# Reading an antibody interface with acyl carrier protein

The target is acyl carrier protein from Pseudomonadota: MDSIEQRVRKIVSEQLGVSENDISNNSSFIDDLGADSLDMVELVMALEDGFETEIPDEDAEKITTVQQAIDYISANK

The starting antibody Fv, numbered sequentially along each chain: VH: QVQLVQSGAEVKKPGASVKVSCKASGYDFTLYSMHWVRQAPGQGLEWMGRINPFDGITKYAPRLQDRVTMTRDTSTSTVYMELSSLRSEDTAVYYCARNDFSEGLAYWGQGTTVTVSS VL: DVVMTQSPLSLPVTLGQPASISCKSSQSLLYSNGNSLLHWFQQRPGQSPRRLIYKASNRDSGVPDRFSGSGSGTDFTLKISRVEAEDVGVYYCMQSYERLYTFGQGTRLEIK

Predicted starting complex, target first:
């Protein structure tokens, strides 16, 4: 049973090459999951695809943790 | 390994409908959108639309949006494309293809030939 | 819609010689990270399309290094450094910058 939270974690796992078991909702993409700036752009694009939504650049800059991604998508569905 | 296996060839009369299936395996079915692309005999590739299997949200090419419907069954990891009010120009090979996010359409089904003849 | 224009549409090539295929888009495909969302596909006779190059210049797994992609924004090129008999087929560019994907018309490569 997939929720927004579970889908975000799966997308992050796939995009960053990190096991879902190593991802928590408070994980920082850069500091905890090893993303660089190019990884972050690709991750945002994957989230836009995965949820059929648009994330403007100014909003994407504020999304630095898994929970922030979950919150953004939940608020903008 | 990712596999996309499509249903068999169809012969239809003008005005009928056709429903083509695409069964996915080897990956998390709901994680990636599924696209449909068709190719009329001797012609190029035409993107028809996509479905996101997570929530069933679809996007269709404007030329086809009045006649195409895409659905999915997550319990069988299968996507369906239905084209109604068939015309002879709908004769084509129909492909499903899995999105790979920003990297385009990475995996393709074997194709399903749909022939529309009077 | 983003219009993708390929040239040439027919490309006879001598075995072992280079080949070059152009793809032009009606608008920029350049994303904010410097990637262009332009992809190349090969369709051999009787087969499904196969992705060759993604994001303009990245070779897909298992694609020989004689294939290369270049270009950015609106102008893109697929090159085959030394054409082999197995390269016969039709080559398509596709953009995924807009959510309504579009393909070029295809370039038919043949050995002359």
């Amino acid at each position: 049973m997939d929720s927004i939270e579970q889908r975000v974690r799966k997308i992050v796992s796939e995009q960053l090459g990190v096991s879902e078991n190593d991802i928590s909702n408070n994980s920082s993409f850069i500091d905890d999951l090893g993303a660089d700036s190019l990884d972050m752009v690709e991750l945002v694009m994957a989230l836009e695809d995965g949820f059929e939504t648009e994330i403007p650049d100014e909003d994407a800059e504020k999304i630095t943790t898994v929970q922030q991604a979950i919150d953004y998508i939940s608020a903008n569905k | 390994q990712v596999q996309l296996v499509q249903s068999g060839a169809e012969v239809k009369k003008p005005g009928a409908s056709v429903k083509v299936s695409c069964k996915a395996s080897g990956y998390d079915f709901t994680l990636y959108s599924m696209h449909w692309v068709r190719q009329a005999p001797g012609q190029g590739l035409e993107w028809m639309g996509r479905i996101n299997p997570f929530d069933g949200i679809t996007k269709y090419a404007p030329r086809l949006q009045d006649r195409v419907t895409m659905t999915r069954d997550t319990s069988t990891s299968t996507v369906y494309m239905e084209l109604s009010s068939l015309r002879s120009e709908d004769t084509a090979v129909y492909y499903c293809a899995r999105n790979d996010f920003s990297e385009g359409l990475a995996y393709w089904g074997q194709g399903t030939t749909v022939t529309v003849s009077s | 819609d983003v219009v993708m224009t390929q040239s040439p549409l027919s490309l006879p090539v001598t075995l072992g010689q280079p080949a070059s295929i152009s793809c032009k888009s009606s608008q920029s495909l350049l994303y904010s990270n410097g990637n262009s969302l332009l992809h190349w596909f090969q369709q051999r006779p009787g087969q499904s399309p196969r992705r060759l190059i993604y994001k303009a210049s990245n070779r897909d797994s298992g694609v020989p290094d004689r294939f290369s992609g270049s270009g950015s924004g609106t102008d893109f090129t697929l090159k085959i450094s030394r054409v082999e008999a197995e390269d016969v087929g039709v080559y398509y560019c596709m953009q995924s910058y807009e959510r309504l994907y579009t393909f070029g018309q295809g370039t038919r490569l043949e050995i002359k």

All structures and binding changes here are computational predictions, not measurements.

## Heavy CDR-H2 and CDR-H3

Under heavy N52E, the predicted interface becomes far weaker than that of the starting design, our first reference. In CDR-H2, heavy Asn52 hydrogen-bonds to target Arg7 and to the backbone of target Asp49 and Gly50. The variant has no reliable bound structure. Glutamate cannot donate hydrogen bonds and would bring negative charge near target Asp49, which may explain the loss.

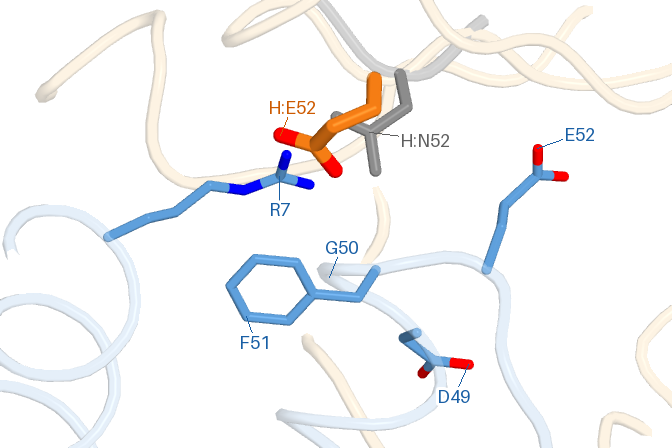
Heavy N52E, with the old side chain gray, the new one orange, and target residues including Arg7, Asp49 and Gly50 blue. These views use one predicted model apiece and draw its polar contacts as dashes; only those that persist from model to model count as bonds in the text.

Think of heavy F101D as a large downgrade to predicted binding. Heavy Phe101, in CDR-H3, rests against target Gln15, Ala46 and Asp49, spanning two helical stretches. The variant cannot be placed with confidence, plausibly because aspartate removes that broad nonpolar surface and repels target Asp49.

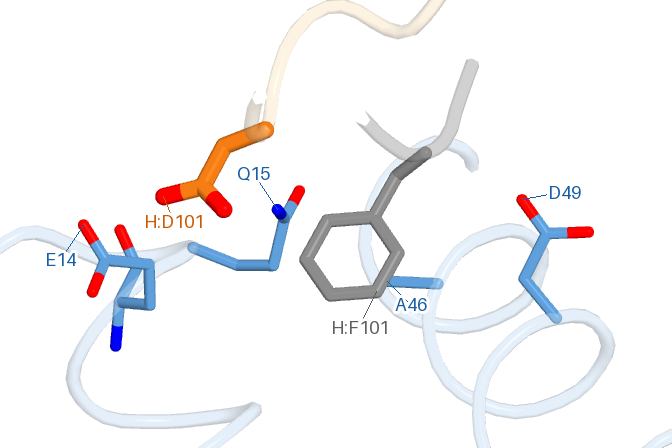
Heavy F101D laid onto the reference pose, beside target Gln15, Ala46 and Asp49.

For the binder carrying heavy F54W, modelled association is favored over the reference. Heavy Phe54, in CDR-H2, lies against target Asp2, Ser3 and Arg7. Tryptophan covers target Met1, Asp2, Ile4, Arg7, Phe51 and Lys77 and hydrogen-bonds to the Asp2 backbone. The larger ring's reach seems to outweigh a lost contact between heavy Ile57 and target Glu52. This variant becomes the reference.

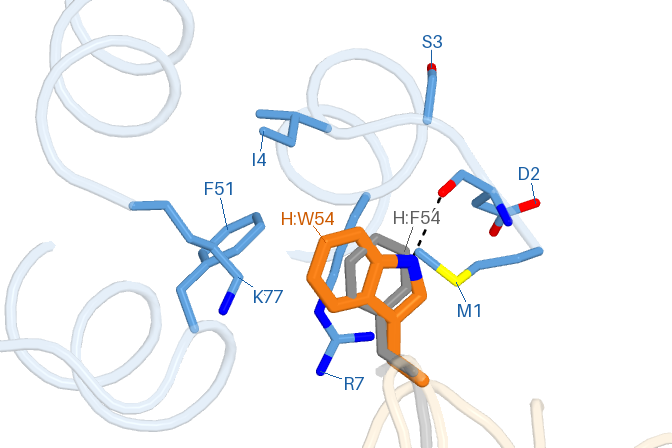
Heavy F54W among target Met1, Asp2, Ile4, Arg7 and Phe51.

With heavy F101L installed, the antibody is expected to be an inferior binder. Of phenylalanine's three target partners, leucine keeps only Ala46. Hydrophobicity alone seems insufficient without the ring's breadth.

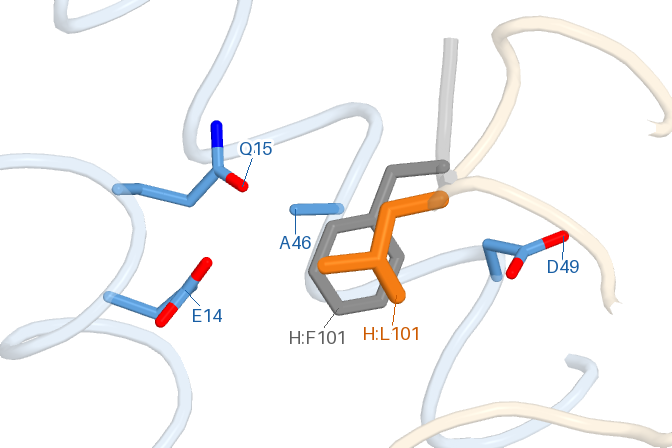
Heavy F101L beside target Gln15, Ala46 and Asp49.

## Heavy CDR-H1 and its neighbors

In the model, heavy Y32G with heavy N99L appears to compromise binding severely. Heavy Tyr32 leans on target Glu14 and hydrogen-bonds to it, while heavy Asn99 in CDR-H3 only grazes target Asp49. No dependable pose emerges for the pair. Losing the tyrosine is a plausible cause, but neither substitution is tested alone.

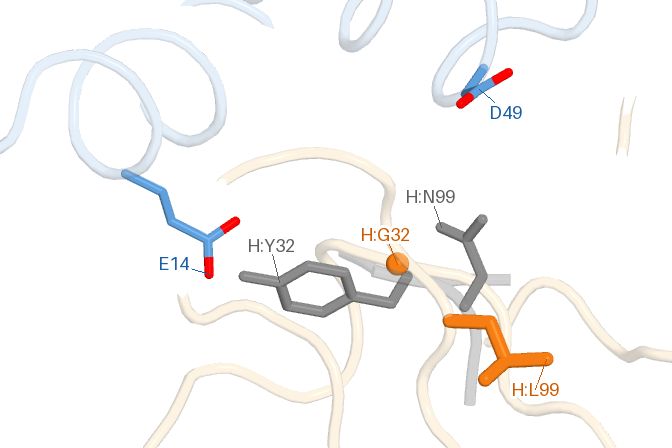
Heavy Y32G and N99L with target Glu14 and Asp49.

Under heavy T30N and W54H, the computed interface becomes much weaker. In the reference, heavy Thr30 hydrogen-bonds through its backbone to target Arg7, and heavy Trp54 covers the target's N-terminus. Histidine offers less surface, though without a trustworthy structure the blame cannot be divided.

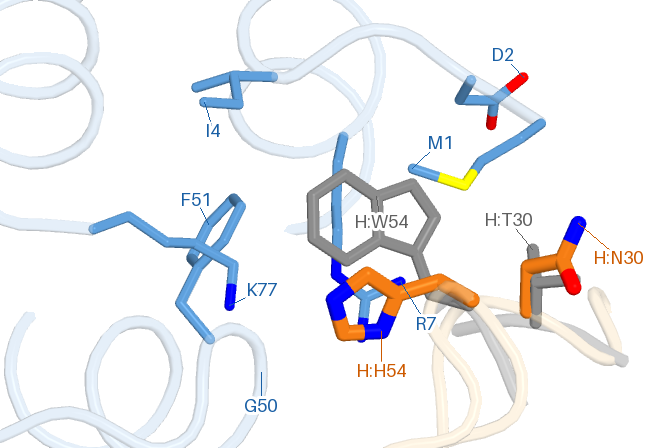
Heavy W54H and T30N laid onto the reference pose, near target Asp2, Arg7 and Phe51.

Heavy D28G with heavy L31V amounts to a steep downgrade in predicted binding. Heavy Asp28 forms a salt bridge with target Lys10, and heavy Leu31 nestles against target Lys10, Ile11 and Glu14. The variant's placement is uncertain, but glycine removes the charge and valine shortens the reach toward this helix, so both could contribute.

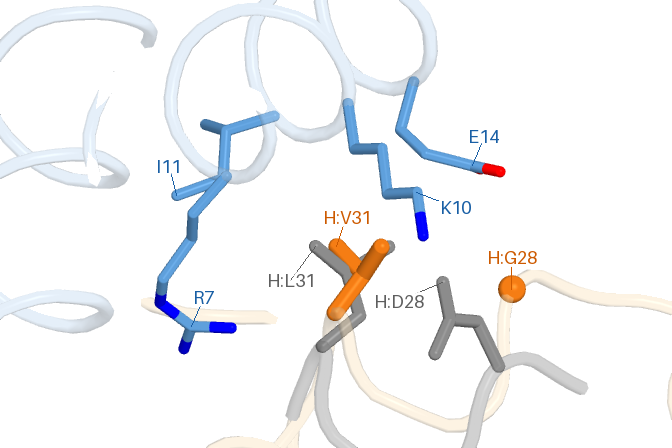
Heavy L31V and D28G beside target Lys10, Ile11 and Glu14.

For the binder carrying heavy D28E and S33H, predicted association is strongly disfavored. Heavy Glu28 keeps the salt bridge to target Lys10. Where heavy Ser33 only brushes target Asp49 and Glu52, histidine presses against both and hydrogen-bonds to the Asp49 backbone. These added contacts do not explain the loss, though crowding is possible.

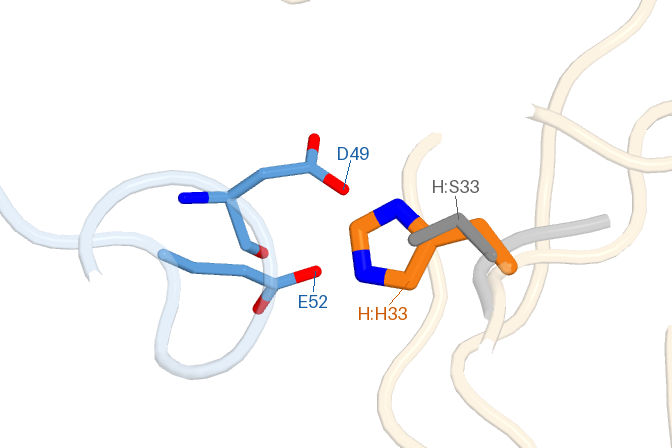
Heavy S33H with target Asp49 and Glu52.

## Light CDR-L1 and the heavy-chain flank

With light N35I installed, the antibody is predicted to be a far superior binder. Light Asn35, in CDR-L1, makes only glancing contact with target Glu42 in the reference, whereas isoleucine settles against target Val41. Matching a nonpolar side chain to a nonpolar spot on the helix probably drives the gain. It comes even though heavy Ser102 loses contact with target Met45 and light Arg99 loses a salt bridge to target Glu52. Light N35I joins the reference.

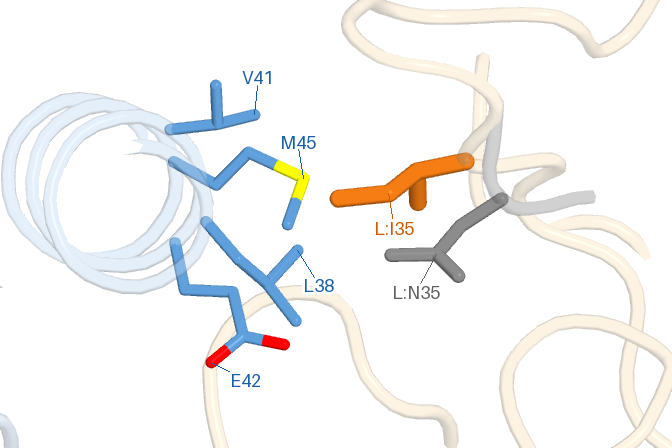
Light N35I near target Leu38, Val41, Glu42 and Met45.

By the calculation, heavy T30Q with heavy W54M appears to hurt binding badly. Heavy Gln30 retains the backbone hydrogen bond to target Arg7. Methionine touches target Ser3, Arg7 and Phe51 but gives up Met1, Ile4 and the bond to Asp2. Elsewhere, heavy Tyr32 loses its packing against target Glu14, and heavy Ser102 gains a hydrogen bond to target Glu42. Thinner coverage of the N-terminus is a likely contributor, though it is not isolated.

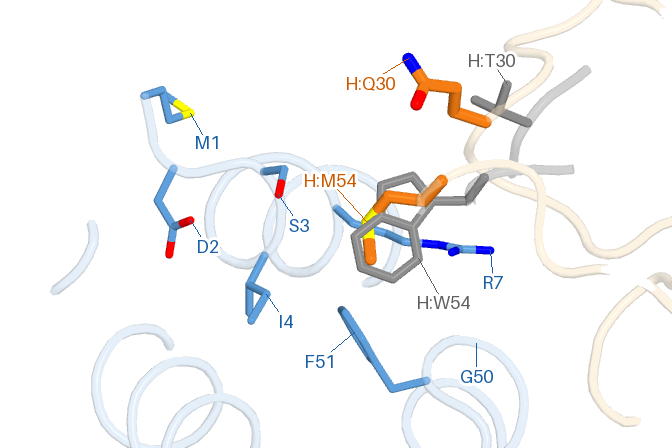
Heavy W54M and T30Q around target Asp2, Ser3, Arg7 and Phe51.

Under heavy D28E alone, the modelled interface becomes neither stronger nor weaker, and the reference keeps aspartate. Both acids pair with target Lys10. Glutamate adds packing there but also approaches negatively charged target Asp2. This points to heavy S33H as the problem in the earlier pair, although the reference has since changed.

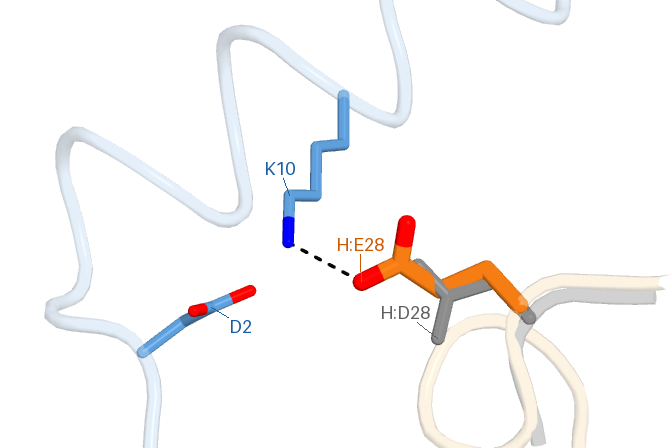
Heavy D28E with target Asp2 and Lys10.

Think of heavy I57T with light N33I as an upgrade to predicted binding. In CDR-H2, heavy Ile57 has no lasting target contact, and threonine just reaches target Glu52. Light Asn33 touches target Val41, yet isoleucine finds no consistent partner. Meanwhile, heavy Ser102 regains target Met45 and hydrogen-bonds to target Asp49. The benefit may be indirect, since the substituted residues' own contacts do not explain it. Both are carried forward.

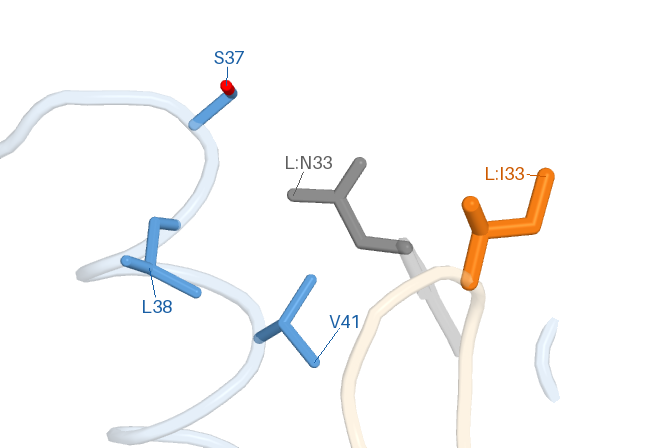
Light N33I near target Ser37, Leu38 and Val41.

For the binder carrying heavy R50M, computed association is on par with the reference. Heavy Arg50, in CDR-H2, forms a salt bridge with target Glu52, a loop residue that methionine scarcely reaches. The bridge seems to add little, perhaps because water competes for both charges. Arginine stays.

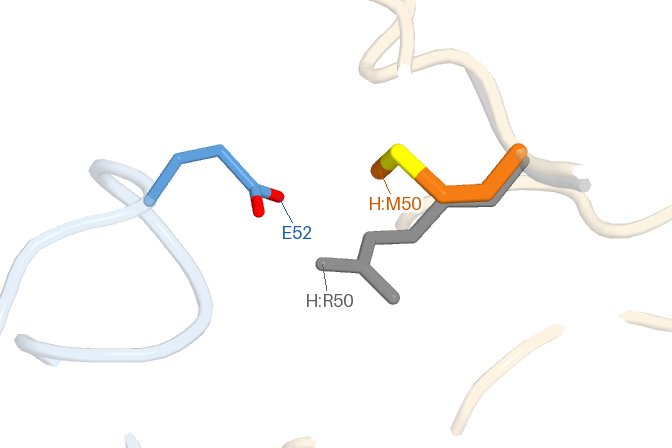
Heavy R50M beside target Glu52.

## Around target Met45 and the N-terminus

With light Y31R and S36N installed, the antibody is expected to be an equivalent binder. Light Tyr31 lies across target Val41, Met45 and Glu48, hydrogen-bonding to the last. Arginine keeps target Met45 and forms a salt bridge with Glu48, possibly trading packing for charge pairing. Light position 36 stays out of steady contact either way. Nearby, heavy Asn99 and Ser102 lose hydrogen bonds to target Asp49, while light Ile35 gains target Met45. Neither substitution is kept.

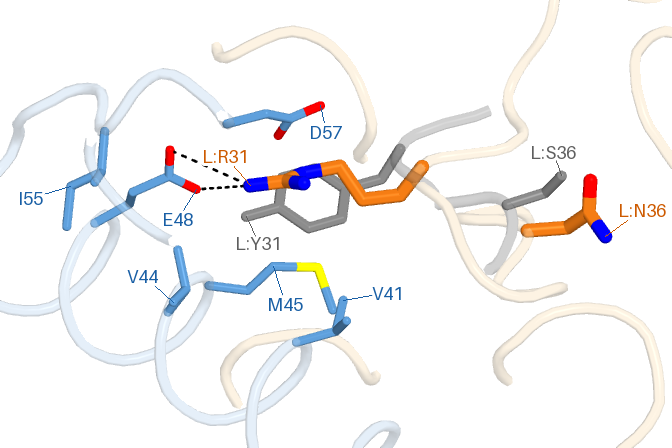
Light Y31R and S36N near target Val41, Met45 and Glu48.

In the prediction, heavy W54Y with light Y31A appears to weaken binding sharply. Heavy Tyr54 contacts target Arg7 and hydrogen-bonds to the Ser3 backbone, a much smaller footprint than tryptophan's. Light Ala31 loses the old ring's hold on target Val41, Met45 and Glu48. Both losses may matter, and new contacts from light Ile33 to target Leu38 and Val41 do not rescue the variant.

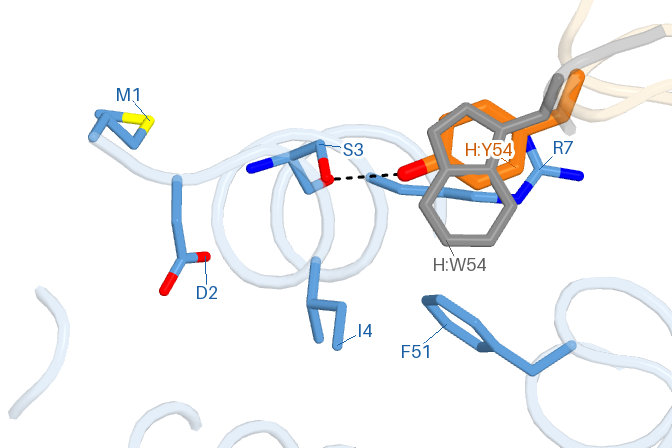
Heavy W54Y among target Asp2, Ser3, Arg7 and Phe51.

Under heavy W54K and E103Y, the predicted interface becomes far weaker. Heavy Glu103, in CDR-H3, sits near the like charge of target Glu42, so tyrosine might ease repulsion. Lysine, however, would replace the broad ring of heavy Trp54 with a positive charge near target Arg7. The model finds no convincing pose, and the two effects cannot be separated.

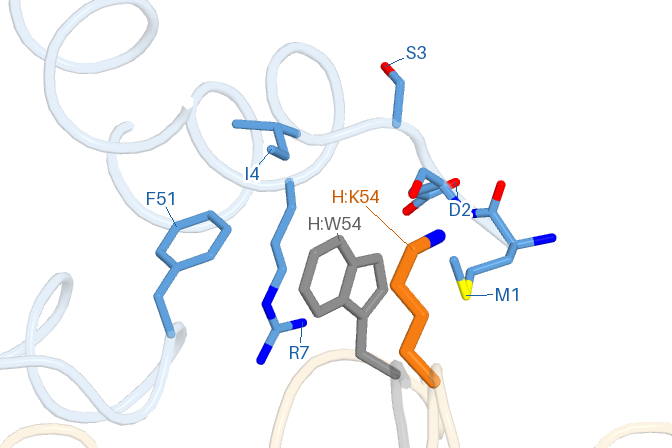
Heavy W54K laid onto the reference pose, near target Asp2, Ile4, Arg7 and Phe51.

Heavy W54F with light D60S is a downgrade to modelled binding. Phenylalanine returns to target Asp2, Ser3 and Arg7, giving up Met1, Ile4, Phe51 and the backbone hydrogen bond. Light position 60, in CDR-L2, has no persistent target contact before or after. Given the earlier result for heavy F54W alone, the smaller ring is the likely cause, and the reference stands.

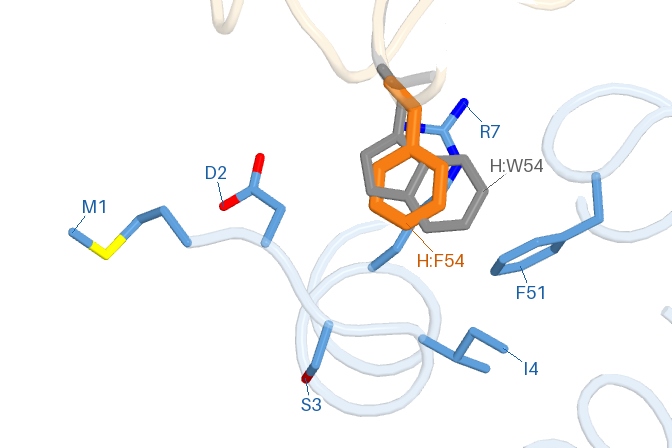
Heavy W54F among target Met1, Asp2, Ser3, Arg7 and Phe51.

## The whole interface

The best design carries heavy F54W and I57T with light N33I and N35I, and is predicted to bind far better than the start: VH: QVQLVQSGAEVKKPGASVKVSCKASGYDFTLYSMHWVRQAPGQGLEWMGRINPWDGTTKYAPRLQDRVTMTRDTSTSTVYMELSSLRSEDTAVYYCARNDFSEGLAYWGQGTTVTVSS VL: DVVMTQSPLSLPVTLGQPASISCKSSQSLLYSIGISLLHWFQQRPGQSPRRLIYKASNRDSGVPDRFSGSGSGTDFTLKISRVEAEDVGVYYCMQSYERLYTFGQGTRLEIK

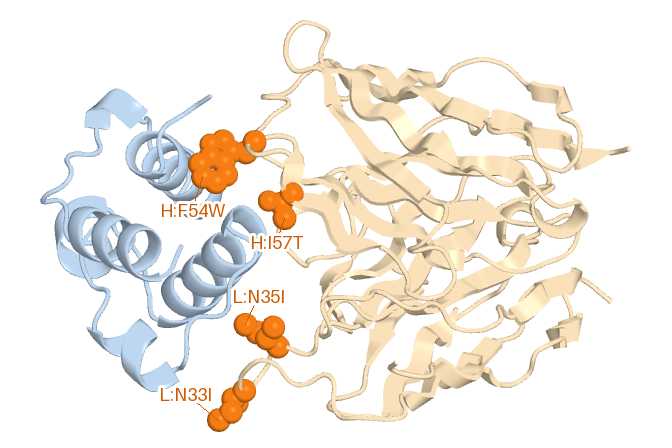
The final complex, with the target pale blue, the binder pale orange and side chains that differ from the start as orange spheres.

The predictions favor broad nonpolar contact at three places: tryptophan at heavy 54 over the target's N-terminus and Phe51, phenylalanine at heavy 101 between target Gln15 and Ala46, and isoleucine at light 35 against target Leu38 and Val41. They also favor a small, neutral hydrogen-bonding residue, asparagine, at heavy 52.

Paired substitutions give less direct support for keeping heavy Leu31 and Tyr32 along the helix bearing target Glu14, a small residue at heavy 33, and a large one at light 31 over target Met45. Heavy Thr57 and light Ile33 are supported only together. There is room to vary at heavy 28, where either acid serves, and at heavy 50, where the salt bridge appears dispensable.

The model argues against acids at heavy 52 and 101, close to target Asp49, and against shrinking the rings at heavy 54 and 101.